# A nanobody against a Flavobacteriaceae cupin domain

The starting design is a 125-residue nanobody (VHH) that sits against the strands and neighbouring loops of a cupin domain-containing protein from Flavobacteriaceae. All structures and binding outcomes here are predicted, and none has been measured.

Target sequence: MNKNSITDIPIKGLNVTKIFTTDSTETLLISLEKGETFPTHTSPKTTLLVVLEGKIDFHIENKIVTLAKHQCYSFEKNIEHYVTAHKNSRFLIIR

Starting design: EVQLLESGGGLVQPGGSLRLSCAASGRPIDDYIIGWFRQAPGKGREFVATIIVVVDIPYYGDSVKGRFTISRDNSKNTAYLQMNSLRAEDTAVYYCAAFPQSSNPKDLNPDDAYWGQGTQVTVSS

This is the structural model for those sequences.
Amino acid sequence: MNKNSITDIPIKGLNVTKIFTTDSTETLLISLEKGETFPTHTSPKTTLLVVLEGKIDFHIENKIVTLAKHQCYSFEKNIEHYVTAHKNSRFLIIR
Amino acid sequence: EVQLLESGGGLVQPGGSLRLSCAASGRPIDDYIIGWFRQAPGKGREFVATIIVVVDIPYYGDSVKGRFTISRDNSKNTAYLQMNSLRAEDTAVYYCAAFPQSSNPKDLNPDDAYWGQGTQVTVSS
């Protein structure tokens, strides 16, 4: 990816953008509108989630981890999870 | 610039199944939202399904939910549409489209996409 600004992508619905990739890693920018859901899925790699703005609930293994701006959470590959947004949110998926 | 080639169309009886393939070249498929659209004679293009490839999240049109499954195989740089329980009204030319990642998967603009040439699906007794 060439130049990219996190704020160039509006927070409307769900948006998933691959902003950086190498042979071994990728970083996704997720924009999630208040009240929207990032539906159930898995990651093929151990993953770090970093909240840039807003507030989300991270649903995994029948528990809810609430994350606000600048909070991080890591999780193992191949575990189902989904995300809901308390307010307009942006977060990174680093894997 | 991504290039798309559909295949797998054909003639099938009602209740039958077909699997369409959308092979991509030029760019990795997980750089895109991949969609399937169809156009019956005398009608506009109808949304069938999309997939946010990088996270494997699909969306379906109401007329195909429960019967069609969109999927992808990144190692083959290919998206698929598995069509089950086919009906006469599924007869159409099916087009694969690649939309920018920045697109809203629930509100896609056809003018933003790269389009394949289409493959004919005919469901007839």

Numbering is sequential along each chain, not by an antibody scheme. The binder's CDR2 lays Ile52, Val54, Val55 and Ile57 across a largely nonpolar target patch formed by Val16, Leu28, Phe38, Pro39 and His41. In CDR3, Gln101, Ser102 and Ser103 make backbone hydrogen bonds to the target's Asn15. Salt bridges join CDR1's Asp30 and Asp31 to target Lys18, and CDR3's Lys106 to target Glu36.

Each trial edits the incumbent, the best design so far, and is compared with it. Edited residues are always the binder's, and the partners they touch are the target's.

## Trial 1: V55S and S102D

Val55 rests on Val16 and Phe38, and Ser102 makes a backbone hydrogen bond to Asn15. The variant is predicted to bind far worse. Ser55 reaches only Phe38, while Asp102 keeps the bond and adds contact with Ile9. A small polar side chain probably covers the nonpolar patch poorly, though the new charge may also matter.

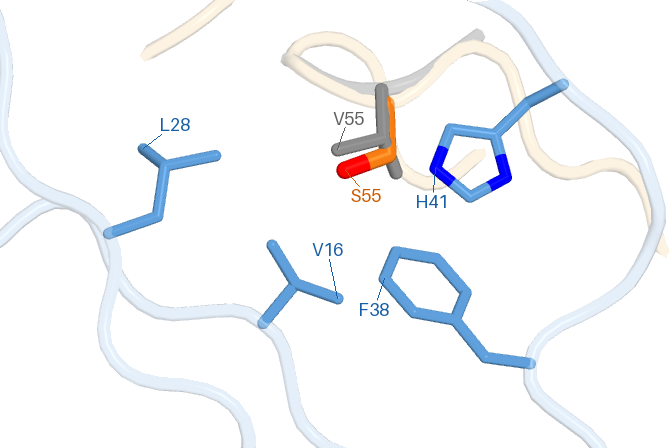
V55S near target Val16 and Phe38, with the old side chain gray, the new one orange and target residues blue. These views use one predicted model apiece and draw its polar contacts as dashes; the text follows the consensus of the predictions, so the two can differ.

## Trial 2: V54L and S102D

Val54 lies against Leu28 and has a backbone hydrogen bond to Arg95; Ser102 bonds to Asn15. This pair ranks worse. Leu54 extends to Val16 and Lys18, and both positions keep their bonds, so the contacts do not explain the decline.

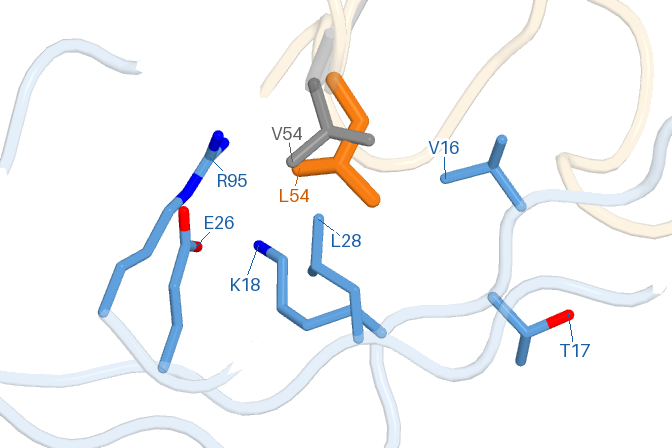
V54L beside target Val16, Lys18, Leu28 and Arg95.

## Trial 3: V55A and I57Q

Val55 and Ile57 share Phe38, with Val55 also touching Val16 and Ile57 reaching Pro39 and His41. By the model, the result is much less likely to bind, and no reliable pose emerges. Shrinking one side chain and making the other polar plausibly strips away too much hydrophobic cover.

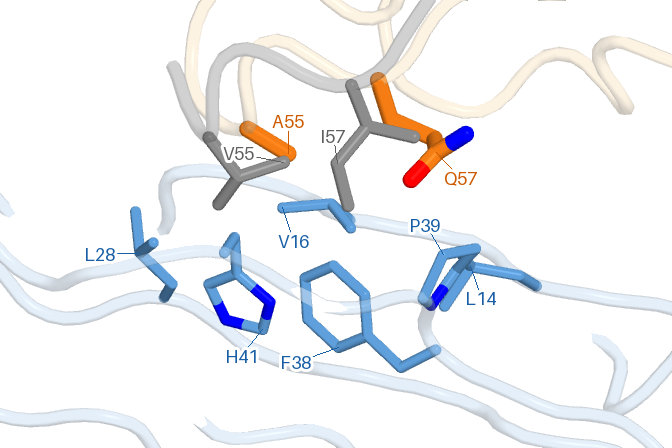
V55A and I57Q with target Val16, Phe38, Pro39 and His41.

## Trial 4: D30Q and I57L

Asp30 pairs with Lys18 but sits near the like-charged Glu26, while Ile57 spans Phe38, Pro39 and His41. Binding is predicted to be weaker. Gln30 only grazes Lys18, Leu57 misses His41, and Gln101 loses its backbone bond to Asn15. Either the missing salt bridge or leucine's different branching could be responsible.

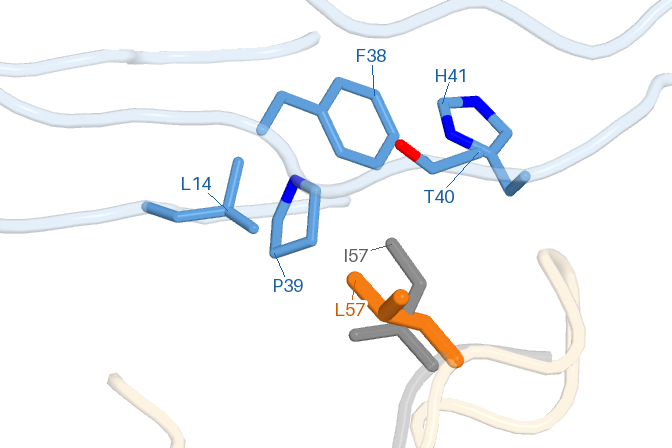
I57L against target Phe38, Pro39 and His41.

## Trial 5: I57S and P105I

Ile57 covers Phe38, Pro39 and His41, whereas Pro105 in CDR3 just brushes Leu14. The design ranks far worse, and the model cannot place it with confidence. Serine probably leaves those rings uncovered, and removing proline may also loosen CDR3.

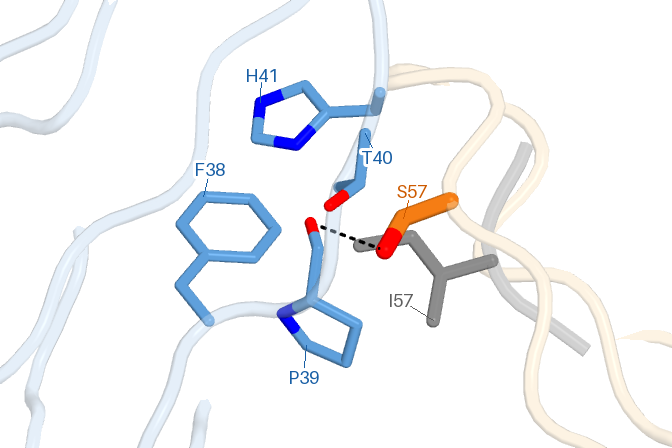
I57S with target Phe38, Pro39 and His41.

## Trial 6: I57K and S102T

These edits replace Ile57 on the same rings and Ser102 at its bond to Asn15. The variant is predicted to bind much more weakly and has no dependable pose. Lysine's flexible, charged side chain seems ill suited to this surface, but the threonine's effect cannot be separated out.

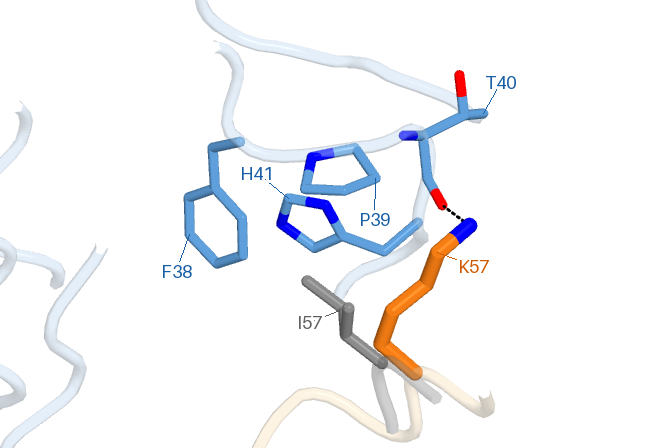
I57K facing target Phe38, Pro39 and His41.

## Trial 7: I57N and S103V

Ile57 again starts on Phe38, Pro39 and His41, and Ser103 has a backbone bond to Asn15. The model finds binding far less likely and settles on no clear pose. Asparagine is close to isoleucine in size but polar, which suggests that bulk alone is not enough, although Val103 may contribute.

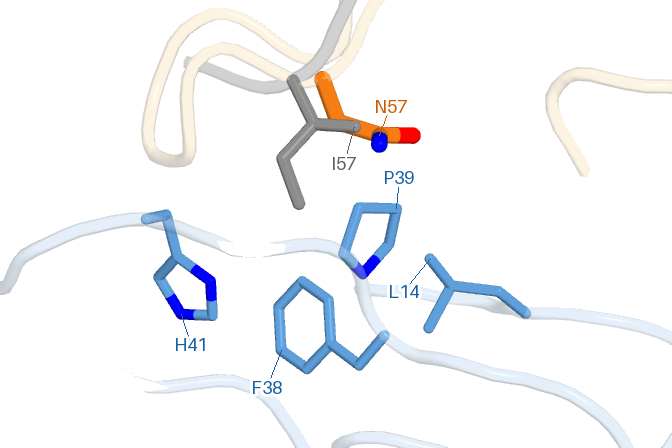
I57N near target Leu14, Phe38, Pro39 and His41.

## Trial 8: Y59W and P105N

Tyr59 in CDR2 makes only glancing contact with Leu14 and Pro39, as Pro105 does with Leu14. The pair is predicted to bind better and becomes the incumbent, so both edits carry forward.

Trp59 now packs against Leu14 and Pro39. Asn105 rests on Leu14 and hydrogen-bonds to its backbone, including a backbone-to-backbone bond. Elsewhere, Ile52 reaches Leu14, Gln101 adds a backbone bond to Thr17, and Asn104 meets Lys12. The larger indole probably fills a gap, while asparagine supplies the backbone NH that proline lacks. Neither edit can be credited alone.

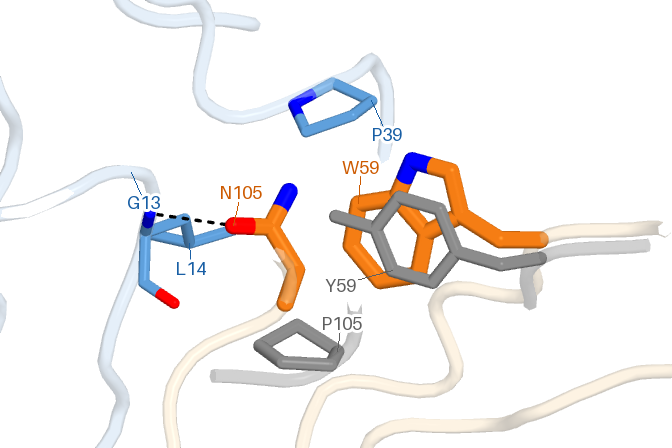
Y59W and P105N around target Gly13, Leu14 and Pro39.

## Trial 9: D30E and V55I

Asp30 bridges to Lys18 near Glu26, and Val55 sits on Val16 and Phe38. With each side chain a carbon larger, the design ranks worse. Glu30 keeps the salt bridge and no longer crowds Glu26, Ile55 keeps both partners, and Val54 gains Val16. Nothing in these contacts accounts for the loss.

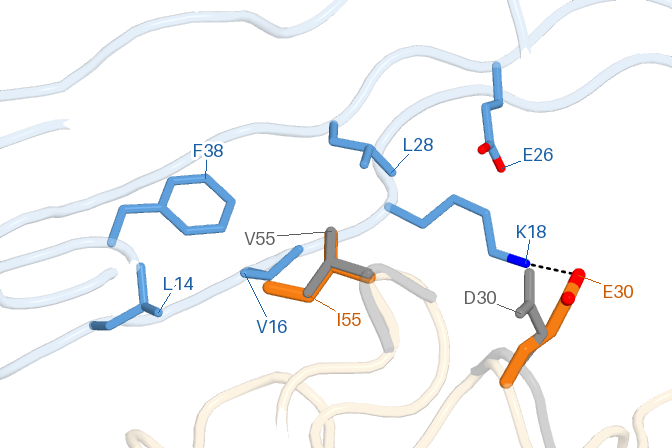
V55I and D30E among target Val16, Lys18, Glu26 and Phe38.

## Trial 10: V54G and S102T

In the incumbent, Val54 touches Lys18 and Leu28 and bonds through its backbone to Arg95; Ser102 bonds to Asn15. Predicted binding is far worse, with no trustworthy pose. Glycine removes the side chain that covers Leu28 and may make CDR2 too flexible, though it is not tested alone.

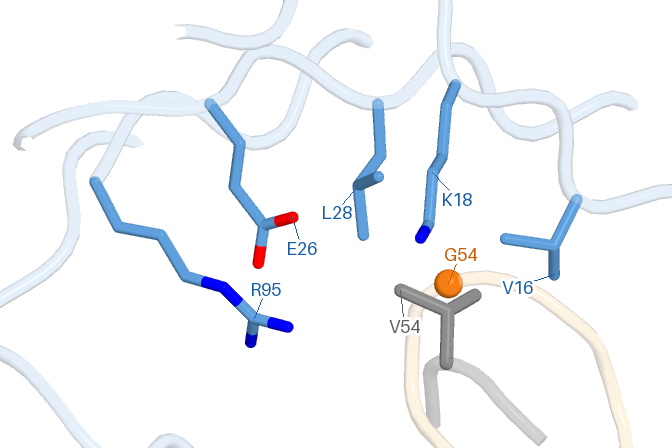
V54G near target Lys18, Leu28 and Arg95.

## Trial 11: I57Y and N105A

Ile57 holds Phe38, Pro39 and His41, and Asn105 packs on and bonds to Leu14. The variant ranks far below the incumbent. Tyr57 retains only Pro39. Ala105 keeps its packing and backbone-to-backbone bond but loses the side-chain bond. Asn104 and Lys106 find new contacts, while Ile52 leaves Leu14 and CDR3 slips off Lys12. Tyrosine may be too bulky here, and the lost bond may add to the cost.

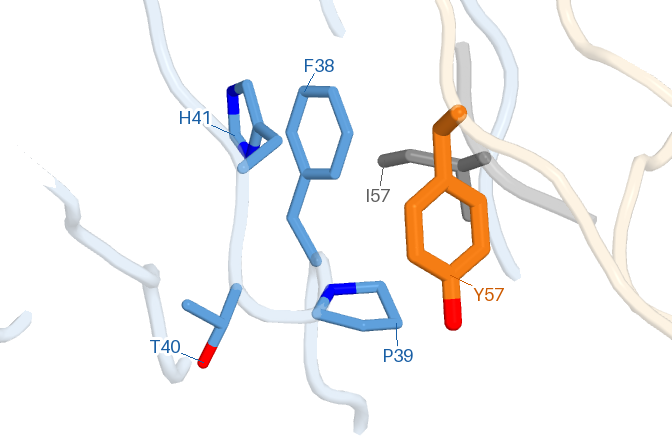
I57Y beside target Phe38, Pro39 and His41.

## Trial 12: I52T and Q101R

Ile52 lies on Leu14 and Val16. Gln101 rests on Thr17, makes backbone bonds to Asn15 and Thr17, and hydrogen-bonds to the backbone of Lys18. By the model, this design is far less likely to bind, and its placement is uncertain. Threonine offers less nonpolar surface, and arginine may fail to copy glutamine's bonding while bringing positive charge near Lys18.

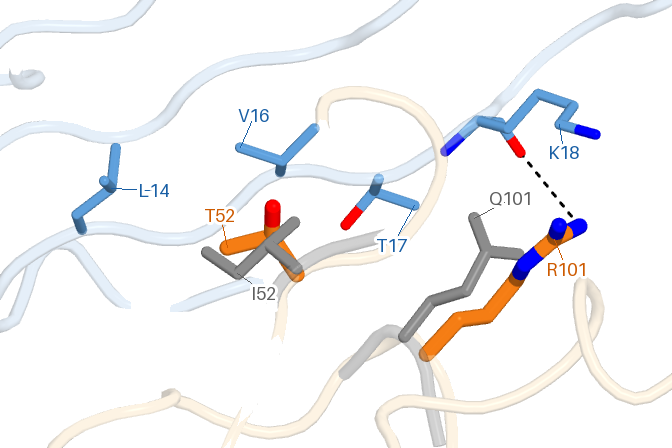
Q101R and I52T along target Leu14, Val16, Thr17 and Lys18.

## Trial 13: I57L and Q101R

Ile57 covers Phe38, Pro39 and His41, and Gln101 bonds along the strand from Asn15 to Lys18. The variant is predicted to bind much worse and again lacks a reliable pose. Leu57 still allowed a pose in trial 4, so suspicion falls on Arg101, although the backgrounds differ.

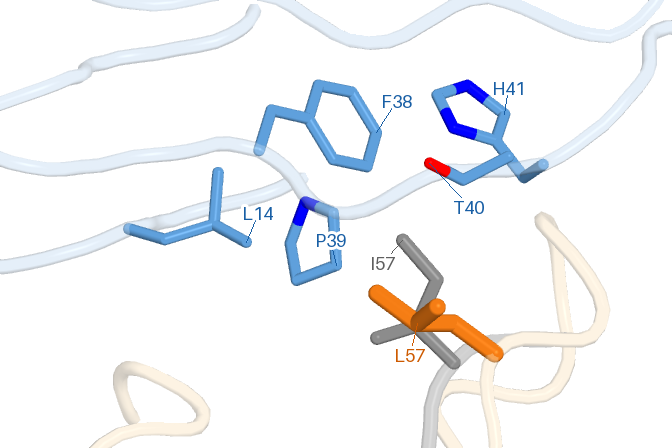
I57L with target Leu14, Phe38, Pro39 and His41.

## Trial 14: D30Y and Q101W

Both old residues engage Lys18, Asp30 through its charge and Gln101 through a bond to its backbone. The combination ranks much worse. Tyr30 turns to Glu26, touching and hydrogen-bonding to it. Trp101 lies on Ile9 and Thr17 and keeps its backbone bonds, but loses the bond to Lys18. Val54 also leaves Lys18. The added aromatic contact apparently cannot replace these interactions.

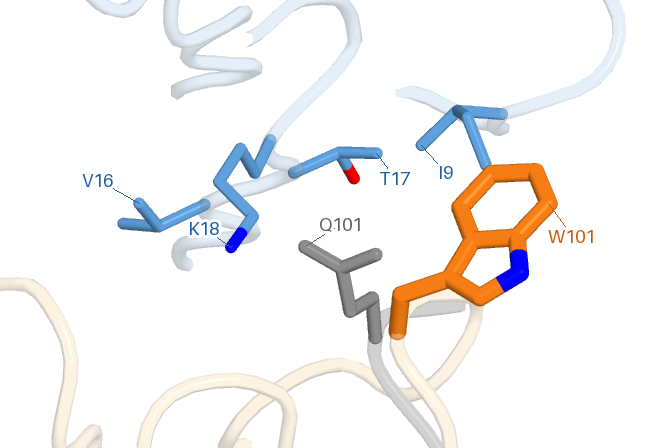
Q101W near target Ile9, Thr17 and Lys18.

## Trial 15: I52E and S102N

Ile52 contacts Leu14 and Val16, and Ser102 has its backbone bond to Asn15. The design is predicted to bind more weakly. Glu52 keeps only Val16, and Asn102 scarcely meets Asn15. Val53 gains Val16, but Val55 loses it and Val54 drops its bond to Arg95. A carboxylate on the nonpolar patch may displace CDR2, with the lost Asn15 bond another possible cause.

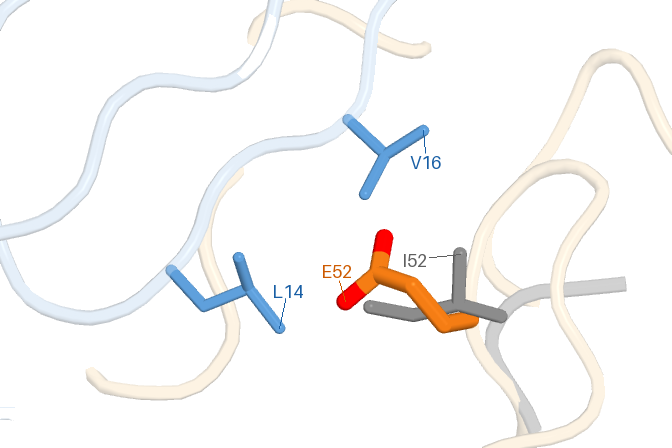
I52E next to target Leu14 and Val16.

## Trial 16: V54F and K106Y

Val54 sits against Lys18 and Leu28 with its backbone bonded to Arg95, while Lys106 touches Gly13 and pairs with Glu36. The model rates binding as much less likely and gives no convincing pose. Phenylalanine may overfill the space, and tyrosine cannot form the salt bridge.

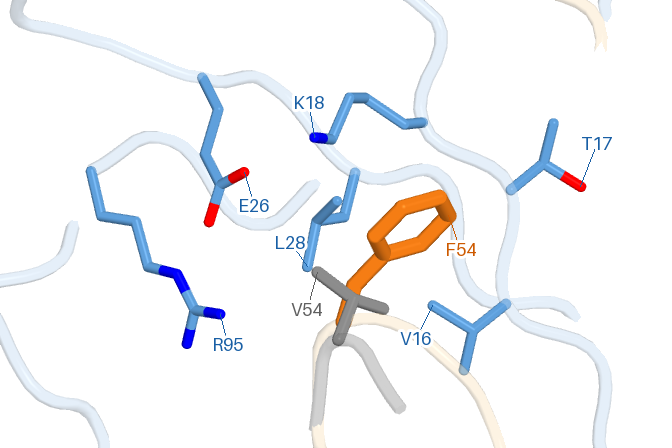
V54F with target Lys18, Leu28 and Arg95.

## Trial 17: D31I and S102T

Asp31 forms a salt bridge with Lys18, and Ser102 bonds to Asn15. This variant is predicted to bind more tightly and becomes the incumbent, keeping both edits. Ile31 has no steady partner, Thr102 preserves the backbone bond, and Val54 shifts from Lys18 to Val16.

The contacts do not clearly explain the gain. Asp31's salt bridge appears dispensable while Asp30 keeps its own. Thr102 is tolerated here, which points toward Lys57 and Gly54 as the likelier problems in trials 6 and 10.

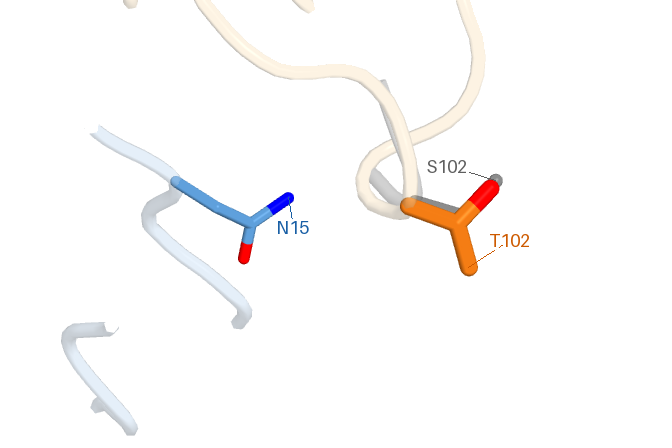
S102T beside target Asn15.

## The final design

The best design overall comes from trial 17 and carries D31I, Y59W, S102T and P105N. It ranks better than the start, and its predicted interface is confident.

Final sequence: EVQLLESGGGLVQPGGSLRLSCAASGRPIDIYIIGWFRQAPGKGREFVATIIVVVDIPWYGDSVKGRFTISRDNSKNTAYLQMNSLRAEDTAVYYCAAFPQTSNNKDLNPDDAYWGQGTQVTVSS

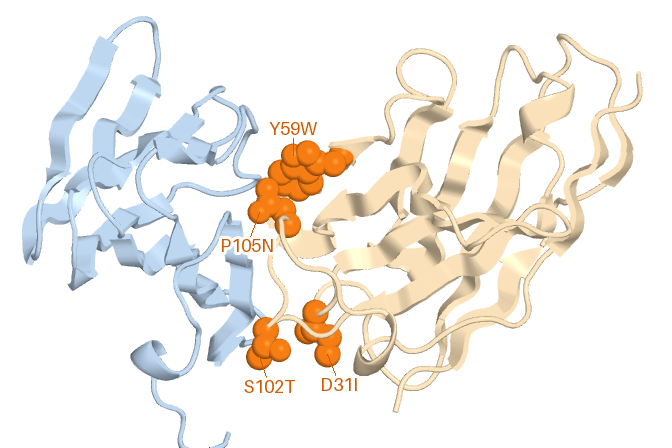
The final complex, with the target pale blue, the binder pale orange and side chains that differ from the start as orange spheres.

## What this target wants

Because edits came in pairs, these preferences are inferences. The predictions favor compact, branched hydrophobic side chains in CDR2: Ile52 on the target's Leu14 and Val16, Val54 on Val16 and Leu28, Val55 on Val16 and Phe38, and Ile57 on Phe38, Pro39 and His41. Every variant altering one of these ranks worse, even with a conservative swap. The larger Trp59 suits the edge at Leu14 and Pro39.

In CDR3, they favor hydrogen bonding along the target's Leu14 to Lys18, with glutamine at binder position 101, small hydroxyl residues at 102 and 103, and asparagine at 105. Around this core, the favored design pairs binder Asp30, Lys106 and Asp107 with target Lys18, Glu36 and Lys12, respectively.

The predictions argue against polar, charged, tiny or aromatic replacements at 52, 54, 55 and 57, against arginine or tryptophan at 101, and against treating extra contacts as evidence of a better design.